Varying a minibinder against a Bacteroidota nucleotidyl transferase domain protein

The target is a polymerase nucleotidyl transferase domain-containing protein from Bacteroidota.

Target sequence: MESLISNHLPEIKNLFKKYDVKEAYLFGSAARNDLKEDSDIDFLINFSNKSDFESYGNNYFDLLYALQDLLKRNVDLLAEETLSNPYLIESINQSKIQLI

Starting binder: MKRKVRIRFPDGSEIVLSLEMGAAVAKVVGGEEARKALLSLARGRAEDVPRRIEVGGRVVIELDPEEDEVIVTLKISKSQQNVLKYIAEKYKQ

The predicted pose of the binder on its target:
């Protein structure tokens, strides 16, 4: 896990709690300690509250913007229920590190 | 009379929504500024409103008076598109 992530881990966890994230994982280059200067930070998440469009949508985009602001990098925020490509799923599972 | 809202995604796909749901999509991606811009174009007379408004580099809102529609183009990533399509289809009325 890259030091950029581990140094901010308490703040990242607080953002996940604030936006009702049930489970979250780091994956990709940041999880493998192979982060390049222009790489995105990759998170896989599962929200606990999916009751309506605005609740889900606001939580997703507000979390995304808050993570990018905290980390000063682009973030790729994947919602677990939107994954369908089995090769992508396998790749994520090989590198993922559970954060909450 | 209210114009319908056509959402354009980066992959070229589109969803036609009611004004209420289209406004929710605009607000989720572009904030209250985008919602207000959408409502002004959806409710205003064509001669009284701009034909195109860009909000925050993420949302472009355009009036199509011939089809009586407002077109909302989202400049978002594929992951963001996948989430938004998922929740729009799940919760559209």
């Amino acid at each position: 896990m890259e030091s950029l992530i581990s140094n901010h881990l308490p703040e990242i966890k607080n953002l996940f709690k604030k936006y009702d994230v049930k489970e979250a994982y780091l994956f990709g280059s940041a999880a493998r300690n192979d982060l390049k200067e222009d790489s995105d930070i990759d998170f896989l998440i599962n929200f606990s509250n999916k009751s309506d469009f605005e609740s889900y949508g606001n939580n997703y985009f507000d979390l995304l913007y808050a993570l990018q602001d905290l980390l000063k990098r682009n973030v790729d925020l994947l919602a677990e229920e939107t994954l369908s490509n089995p090769y992508l799923i396998e790749s994520i599972n090989q590198s993922k590190i559970q954060l909450i | 009379m209210k114009r319908k809202v056509r959402i354009r995604f980066p992959d070229g796909s589109e969803i036609v929504l009611s004004l209420e749901m289209g406004a929710a999509v605009a607000k989720v991606v572009g904030g209250e500024e985008a919602r207000k811009a959408l409502l002004s174009l959806a409710r205003g007379r064509a001669e009284d409103v701009p034909r195109r408004i860009e909000v925050g580099g993420r949302v472009v809102i355009e009036l199509d008076p011939e089809e009586d529609e407002v077109i909302v183009t989202l400049k978002i990533s594929k992951s963001q598109q996948n989430v938004l399509k998922y929740i729009a289809e799940k919760y559209k009325q």

All structures and effects on binding here come from computed models of the complex, not from measurements.

Trial 1. On the binder's third helix, Tyr86 lies against target Tyr56, Glu81 and Thr82, while Tyr91 covers target Ser51, Asp52 and Phe53 and hydrogen-bonds to the Lys50 backbone. What does Y86N+Y91Q do?

Result: The pair is expected to reduce affinity, so the starting design remains the baseline. Asn86 only grazes target Glu81 and Thr82, and Gln91 hardly reaches Glu54. Small amides probably cannot cover the surface the rings do.

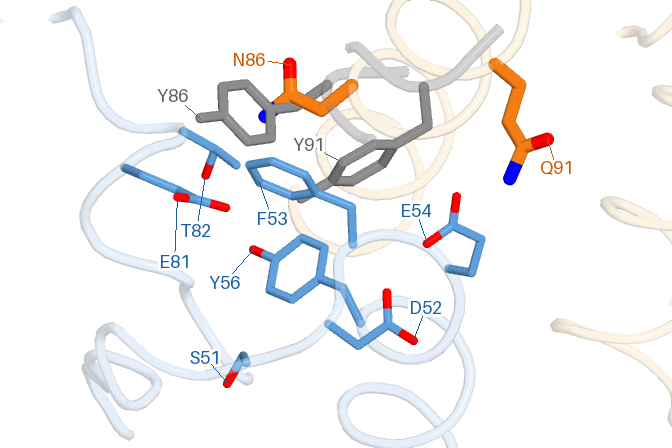
Y86N+Y91Q near target Phe53, Tyr56, Glu81 and Thr82, with old side chains gray, new ones orange and target residues blue. In every panel, a dashed line is a polar contact in that particular model; the description keeps to bonds found in a majority of the models.

Trial 2. In the same helix, binder Gln80 rests on target Tyr60, Phe61 and Leu64, and binder Val83 also meets Tyr60. How does Q80R+V83E fare?

Result: It is computed to be strongly unfavorable. The binder cannot be placed reliably, so its new contacts are unknown, but charges plausibly suit this nonpolar patch poorly.

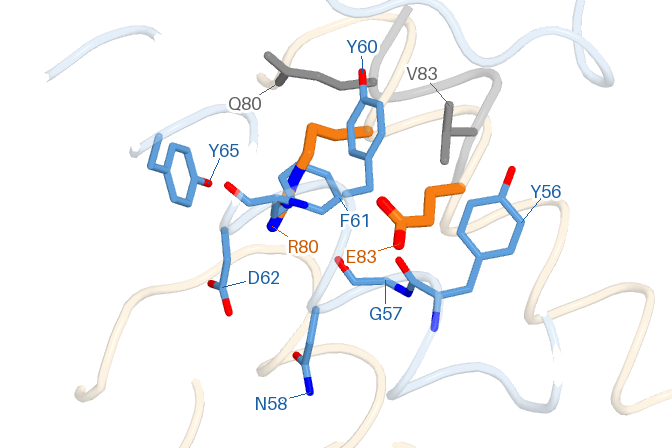
Q80R+V83E laid onto the baseline pose, near target Tyr56, Tyr60 and Phe61.

Trial 3. Binder Ser79, also in helix 3, hydrogen-bonds to target Asp76 and touches Leu78. What if it changes along with Tyr91, the ring beside target Phe53, in S79K+Y91H?

Result: Affinity is expected to fall sharply. No dependable binding arrangement emerges, leaving no contacts to explain the loss.

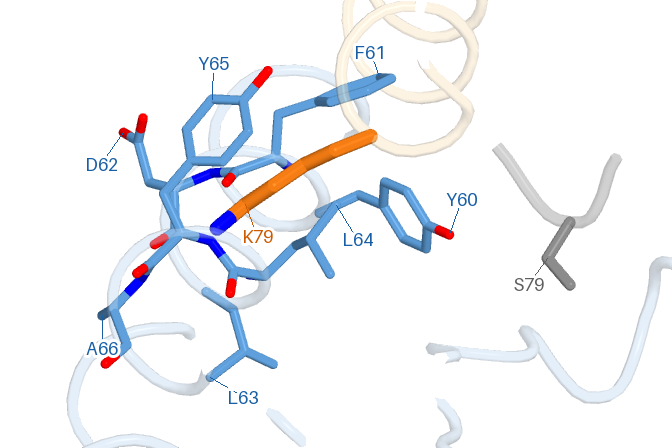
S79K with the variant laid onto the baseline pose, showing target Tyr60 through Ala66.

Trial 4. Lys27, on the binder's first helix, only brushes target Glu54. What follows from K27A?

Result: This mutation is expected to enhance affinity and joins the baseline. Ala27 itself just skims target Glu54 and Asn58, but binder Val28 now touches Glu54 and binder Arg35 forms a salt bridge with it, while binder Tyr86 leaves target Tyr56. Removing the long lysine may give those neighbors access to the glutamate.

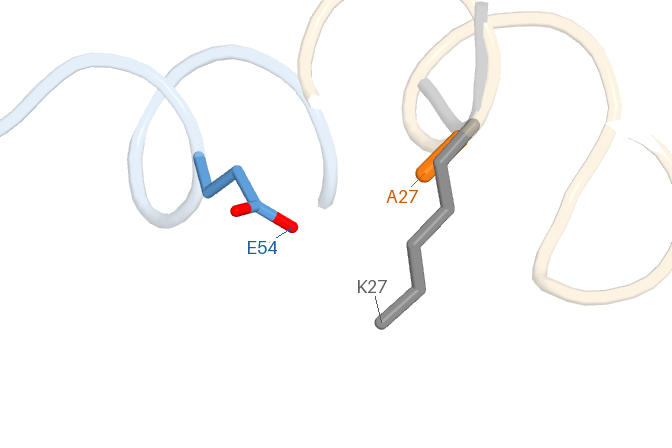
K27A beside target Glu54.

Trial 5. Binder Arg35 makes that salt bridge from helix 2, and Ile87 in helix 3 sits against target Phe53 and Tyr56. What is the effect of R35K+I87M?

Result: The combination is computed to be unfavorable. Met87 keeps the isoleucine's partners and adds target Gly57, but Lys35 makes no lasting contact. Binder Val28 also loses target Glu54, and binder Leu84 loses Phe53, which may outweigh the gains.

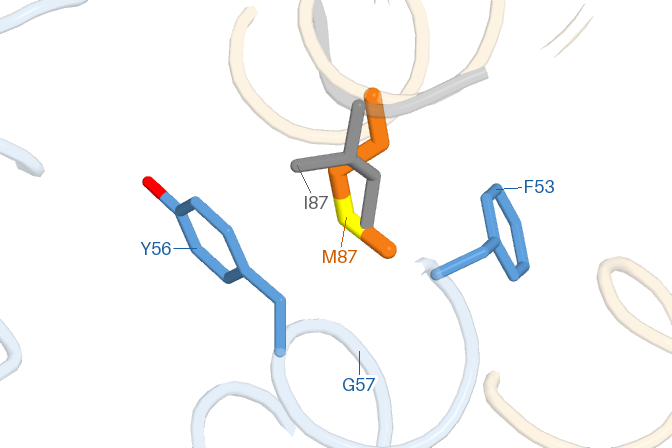
I87M with target Phe53, Tyr56 and Gly57.

Trial 6. Binder Tyr91 spans target Lys50 through Phe53. What happens with Y91M alone?

Result: It is expected to reduce affinity greatly. Met91 retains target Asp52 and Phe53 but gives up Ser51 and the Lys50 hydrogen bond. In this baseline, a flexible chain seems a poor substitute for a broad ring.

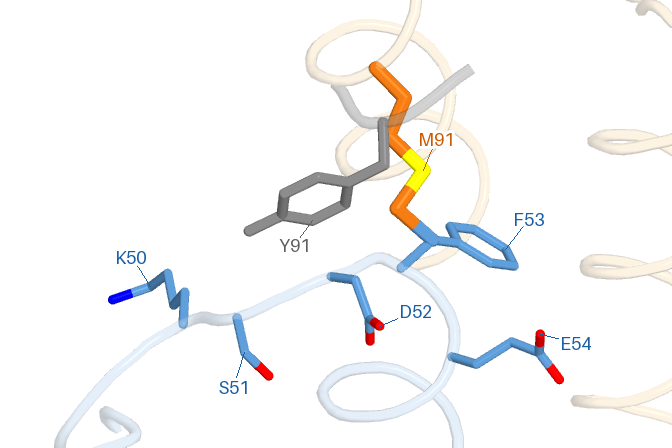
Y91M alongside target Lys50 through Glu54.

Trial 7. Binder Ser79 bonds to target Asp76, and binder Val83 touches target Tyr60. How do the larger rings of S79H+V83Y perform?

Result: They are computed to be highly unfavorable. His79 touches target Asp76 and Leu78 without the hydrogen bond. Tyr83 contacts target Tyr56, Tyr60 and Ala79 and bonds to the Tyr56 backbone. These additions apparently fail to offset the lost serine bond or possible crowding.

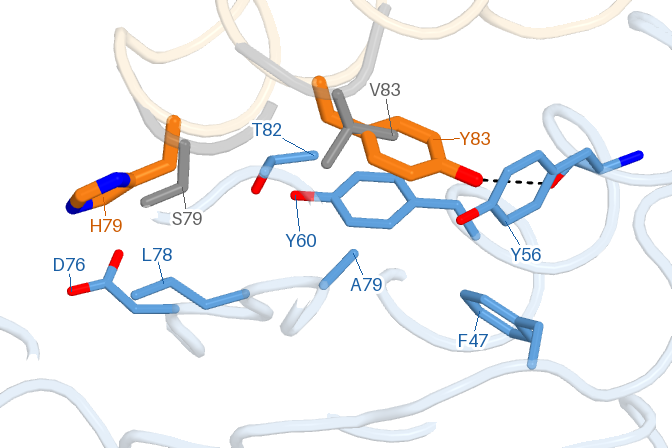
S79H+V83Y among target Tyr56, Tyr60, Asp76, Leu78 and Ala79.

Trial 8. Binder Met21 in helix 1 leans on target Phe53, and binder Gln80 on target Tyr60, Phe61 and Leu64. Where does M21Q+Q80E lead?

Result: A large reduction in affinity is expected. Gln21 disengages, binder Val28 loses target Phe53, and binder Val29 loses its backbone hydrogen bond to target Tyr65. Glu80 keeps the same neighbors, but burying a charge among them is probably costly.

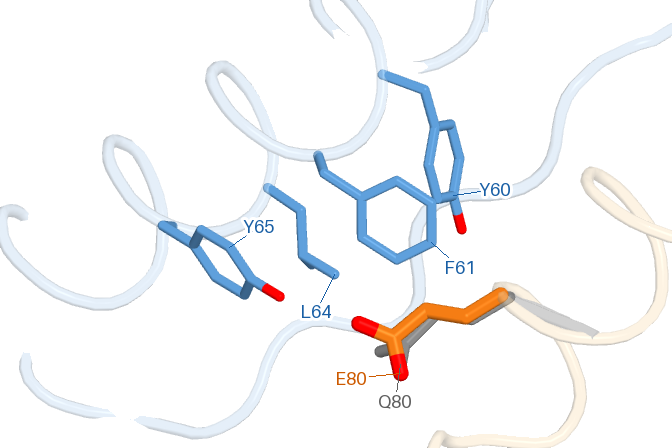
Q80E against target Tyr60, Phe61, Leu64 and Tyr65.

Trial 9. Arg58, in a binder loop, lies on target Tyr65 and hydrogen-bonds to it, while binder Tyr86 touches target Glu81 and Thr82. What about R58S+Y86I?

Result: The change is computed to be very unfavorable. Ile86 keeps both partners, but Ser58 seems too short to reach the target. Elsewhere, binder Tyr91 loses target Lys50 and Ser51, suggesting a wider shift.

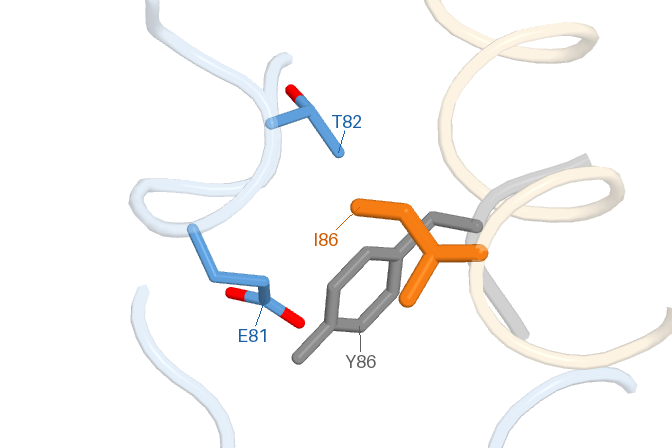
Y86I next to target Glu81 and Thr82.

Trial 10. Binder Val25 in helix 1 contacts target Phe53, as does binder Tyr91. How does V25M+Y91M compare with the baseline?

Result: It is expected to reduce affinity. Met25 finds no stable partner, and Met91 holds only target Phe53. Binder Ala24, Val28 and Leu84 all lose that ring, so poorer coverage of it may be responsible.

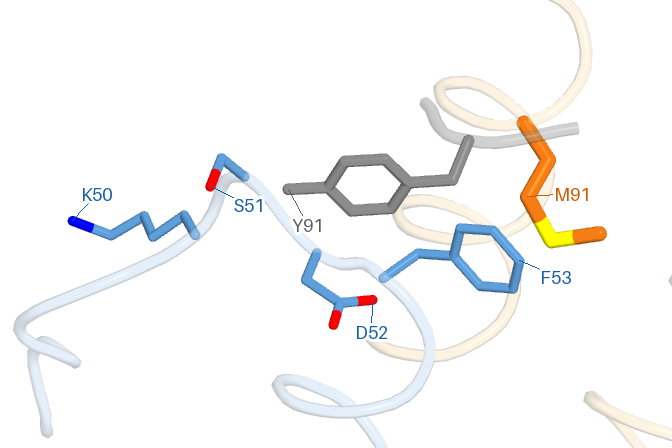
Y91M with target Lys50, Ser51, Asp52 and Phe53.

Trial 11. Binder Val29 in helix 1 touches target Phe61 and has a backbone hydrogen bond to Tyr65, whereas Val59 in binder strand 4 has no regular partner. What comes of V29L+V59N?

Result: The pair is expected to enhance affinity greatly and is carried forward. Leu29 preserves the valine's contacts, and Asn59 hydrogen-bonds to target Tyr65. Binder Arg58 trades Tyr65 for a salt bridge with target Asp40, binder Val55 meets Tyr65, and binder Gly56 gains a backbone hydrogen bond to target Gln68. The broader interface probably explains the gain, though neither mutation is tested alone.

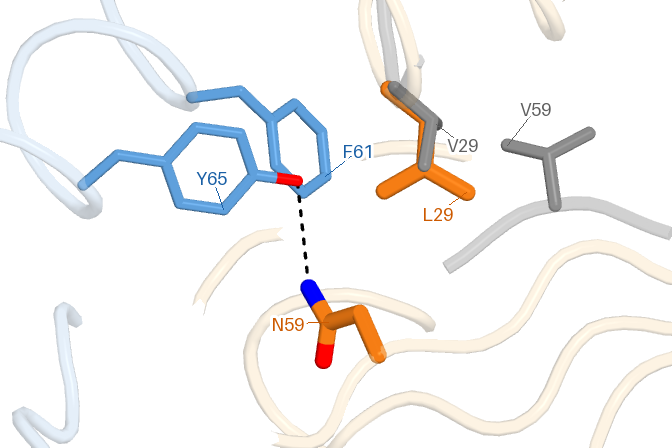
V29L+V59N with target Phe61 and Tyr65.

Trial 12. Binder Leu29 now lies on target Phe61, and binder Arg35 still pairs with target Glu54. What does L29A+R35Y bring?

Result: It is computed to be markedly unfavorable. Ala29 keeps the backbone bond to target Tyr65 but loses Phe61, and Tyr35 offers no replacement for the salt bridge. Binder Val28 also leaves target Phe53 and Glu54, suggesting a loosened first helix.

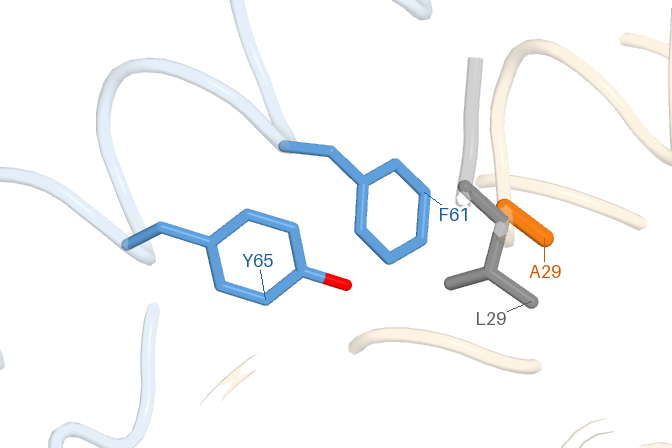
L29A near target Phe61 and Tyr65.

Trial 13. Binder Leu29 engages target Phe61 and Tyr65, while binder Arg58 pairs with target Asp40 and touches Asn74. How does L29P+R58D turn out?

Result: Expected affinity drops steeply. Pro29 scarcely meets either ring, and Asp58 loses contact. Proline may distort the helix, and aspartate may be repelled by target Asp40.

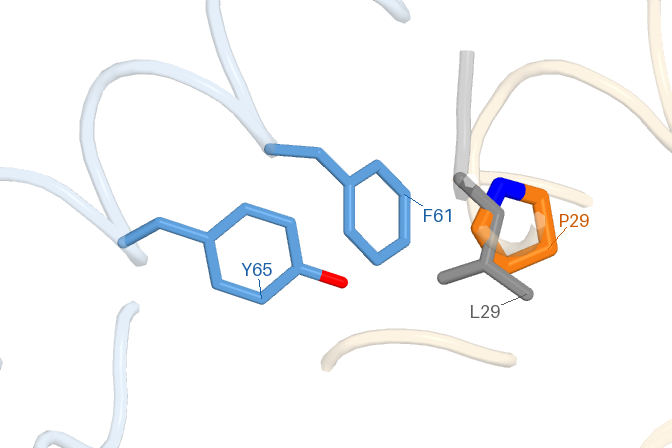
L29P near target Phe61 and Tyr65.

Trial 14. Binder Tyr86 still touches target Glu81 and Thr82, and binder Tyr91 spans target Lys50 through Phe53. What should we expect of Y86N+Y91D?

Result: The computed effect is strongly unfavorable. Asn86 makes only glancing contact, Asp91 makes none that lasts, and binder Val25 and Val28 lose target Phe53. Short polar side chains probably leave this surface too exposed.

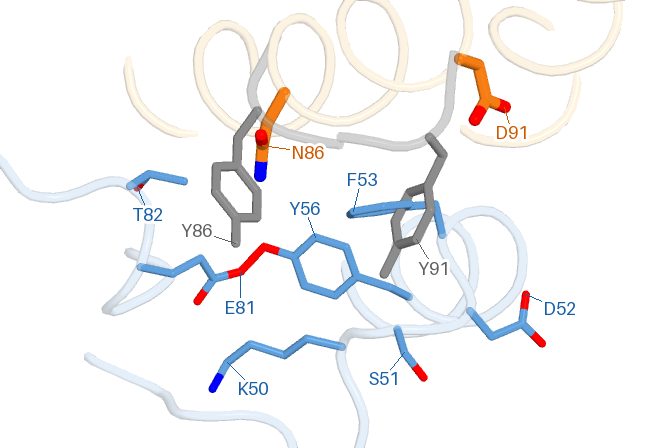
Y86N+Y91D with target Lys50 through Phe53, Tyr56, Glu81 and Thr82.

Trial 15. Binder Val28 sits among target Phe53, Glu54, Gly57 and Phe61, sharing Phe53 with binder Tyr91. What does V28F+Y91M do?

Result: It is computed to be favorable and becomes the baseline. Phe28 lies across target Glu54, Gly57, Asn58 and Phe61. Binder Met91 and Lys90 touch target Phe53, which helix 1 releases. Since Y91M is unfavorable in an earlier baseline, Phe28 is the likelier source of the gain, perhaps by filling the space above the glycine.

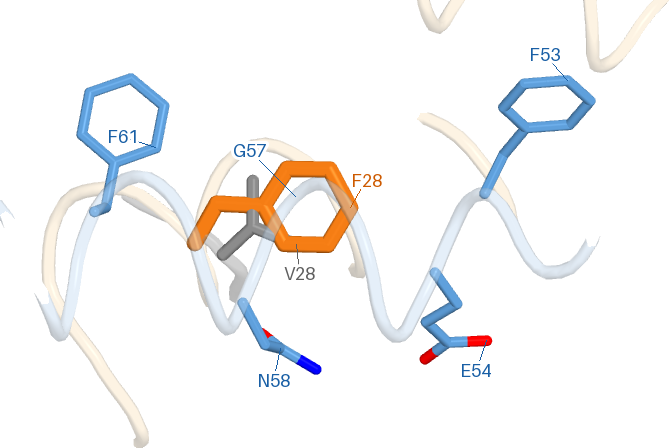
V28F among target Phe53, Glu54, Gly57, Asn58 and Phe61.

Trial 16. With binder Phe28 over target Gly57 and its neighbors, and binder Lys90 of helix 3 on target Phe53, how does F28Y+K90Y fare?

Result: It is expected to reduce affinity substantially. Tyr90 keeps target Phe53, while Tyr28 loses Glu54 and gains a backbone bond to Tyr65. Binder Leu29 and Gly56 lose their backbone bonds, and binder Val55 leaves target Tyr65. The altered side chains may shift the binder away from that region.

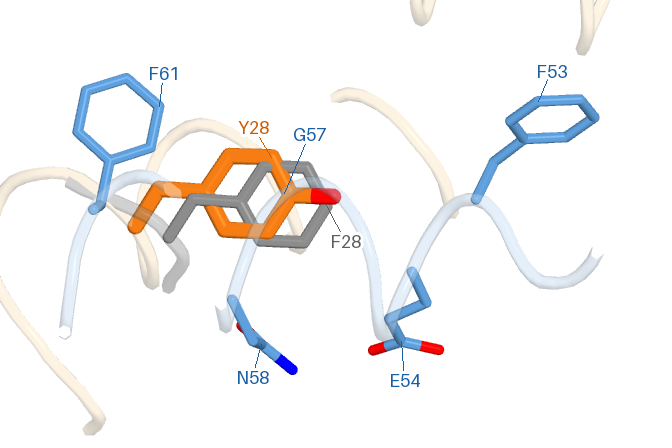
F28Y with target Glu54, Gly57, Asn58 and Phe61.

Trial 17. Binder Phe28 covers target Glu54, Gly57, Asn58 and Phe61, and binder Met91 touches only target Phe53. What if the ring changes places, in F28V+M91F?

Result: Predicted affinity is essentially unchanged, and the baseline stays. Phe91 spans target Lys50 through Phe53, and binder Met21, Ala24 and Val28 regain Phe53. A ring at either position appears to serve, even without tyrosine's hydrogen bond.

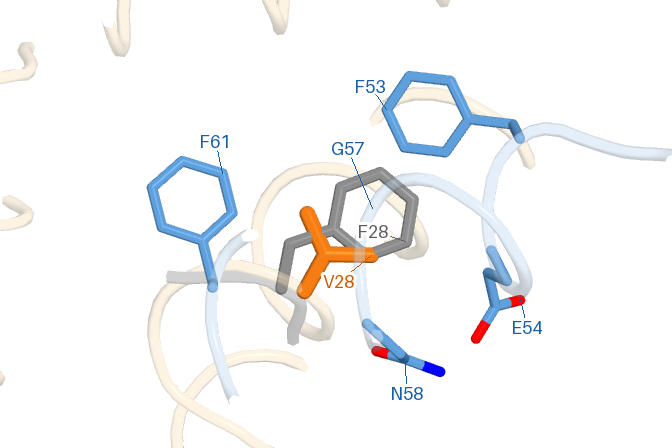
F28V with target Phe53, Glu54, Gly57, Asn58 and Phe61.

Trial 18. Binder Arg58 forms a salt bridge with target Asp40 and rests against Asn74. What is the effect of R58K?

Result: It is computed to be roughly neutral and is not kept. Lys58 retains target Asn74 without the salt bridge, suggesting that the bridge itself contributes little.

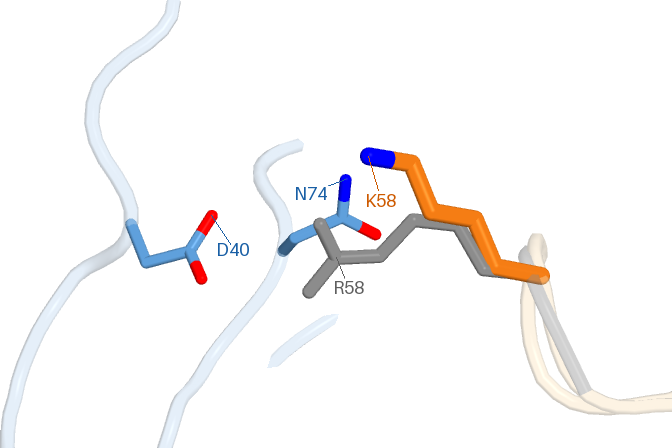
R58K beside target Asp40 and Asn74.

The best design overall carries K27A+V28F+V29L+V59N+Y91M and is expected to have much higher affinity than the start.

Final binder: MKRKVRIRFPDGSEIVLSLEMGAAVAAFLGGEEARKALLSLARGRAEDVPRRIEVGGRNVIELDPEEDEVIVTLKISKSQQNVLKYIAEKMKQ

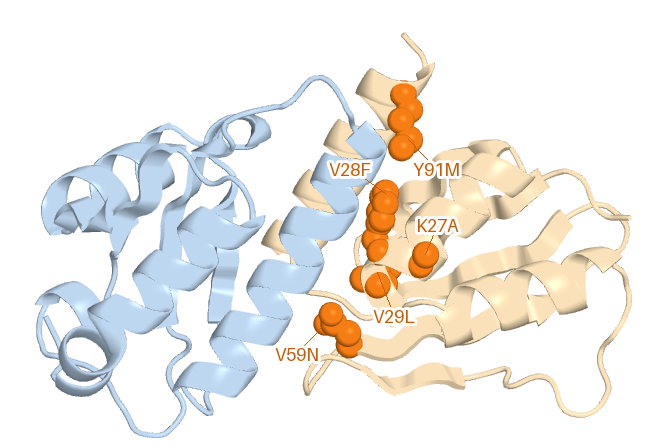
The final complex, with the target pale blue, the binder pale orange and side chains that differ from the start as orange spheres.

The predictions favor a binder that covers the target's aromatic face of Phe53, Tyr56, Tyr60, Phe61 and Tyr65. On binder helix 1, that means a small residue at 27, leucine at 29 against target Phe61, and phenylalanine at 28 over target Gly57. Methionine suffices at binder position 91 alongside Phe28, whereas Val28 does better with an aromatic ring there. At the edge, the favored arrangement has binder Asn59 bonding to target Tyr65, supported by binder Val55 and Gly56, with arginine or lysine at 58.

On binder helix 3, the predictions favor keeping Ser79 for target Asp76, uncharged Gln80, compact nonpolar Val83, Leu84 and Ile87, and the ring of Tyr86. They disfavor charges at 80 and 83, bulky residues at 79, polar replacements for the rings at 86 and 91, alanine or proline at 29, serine or aspartate at 58, and tyrosines together at 28 and 90. These warnings come from paired mutations, so each applies more firmly to the pair tried than to either member.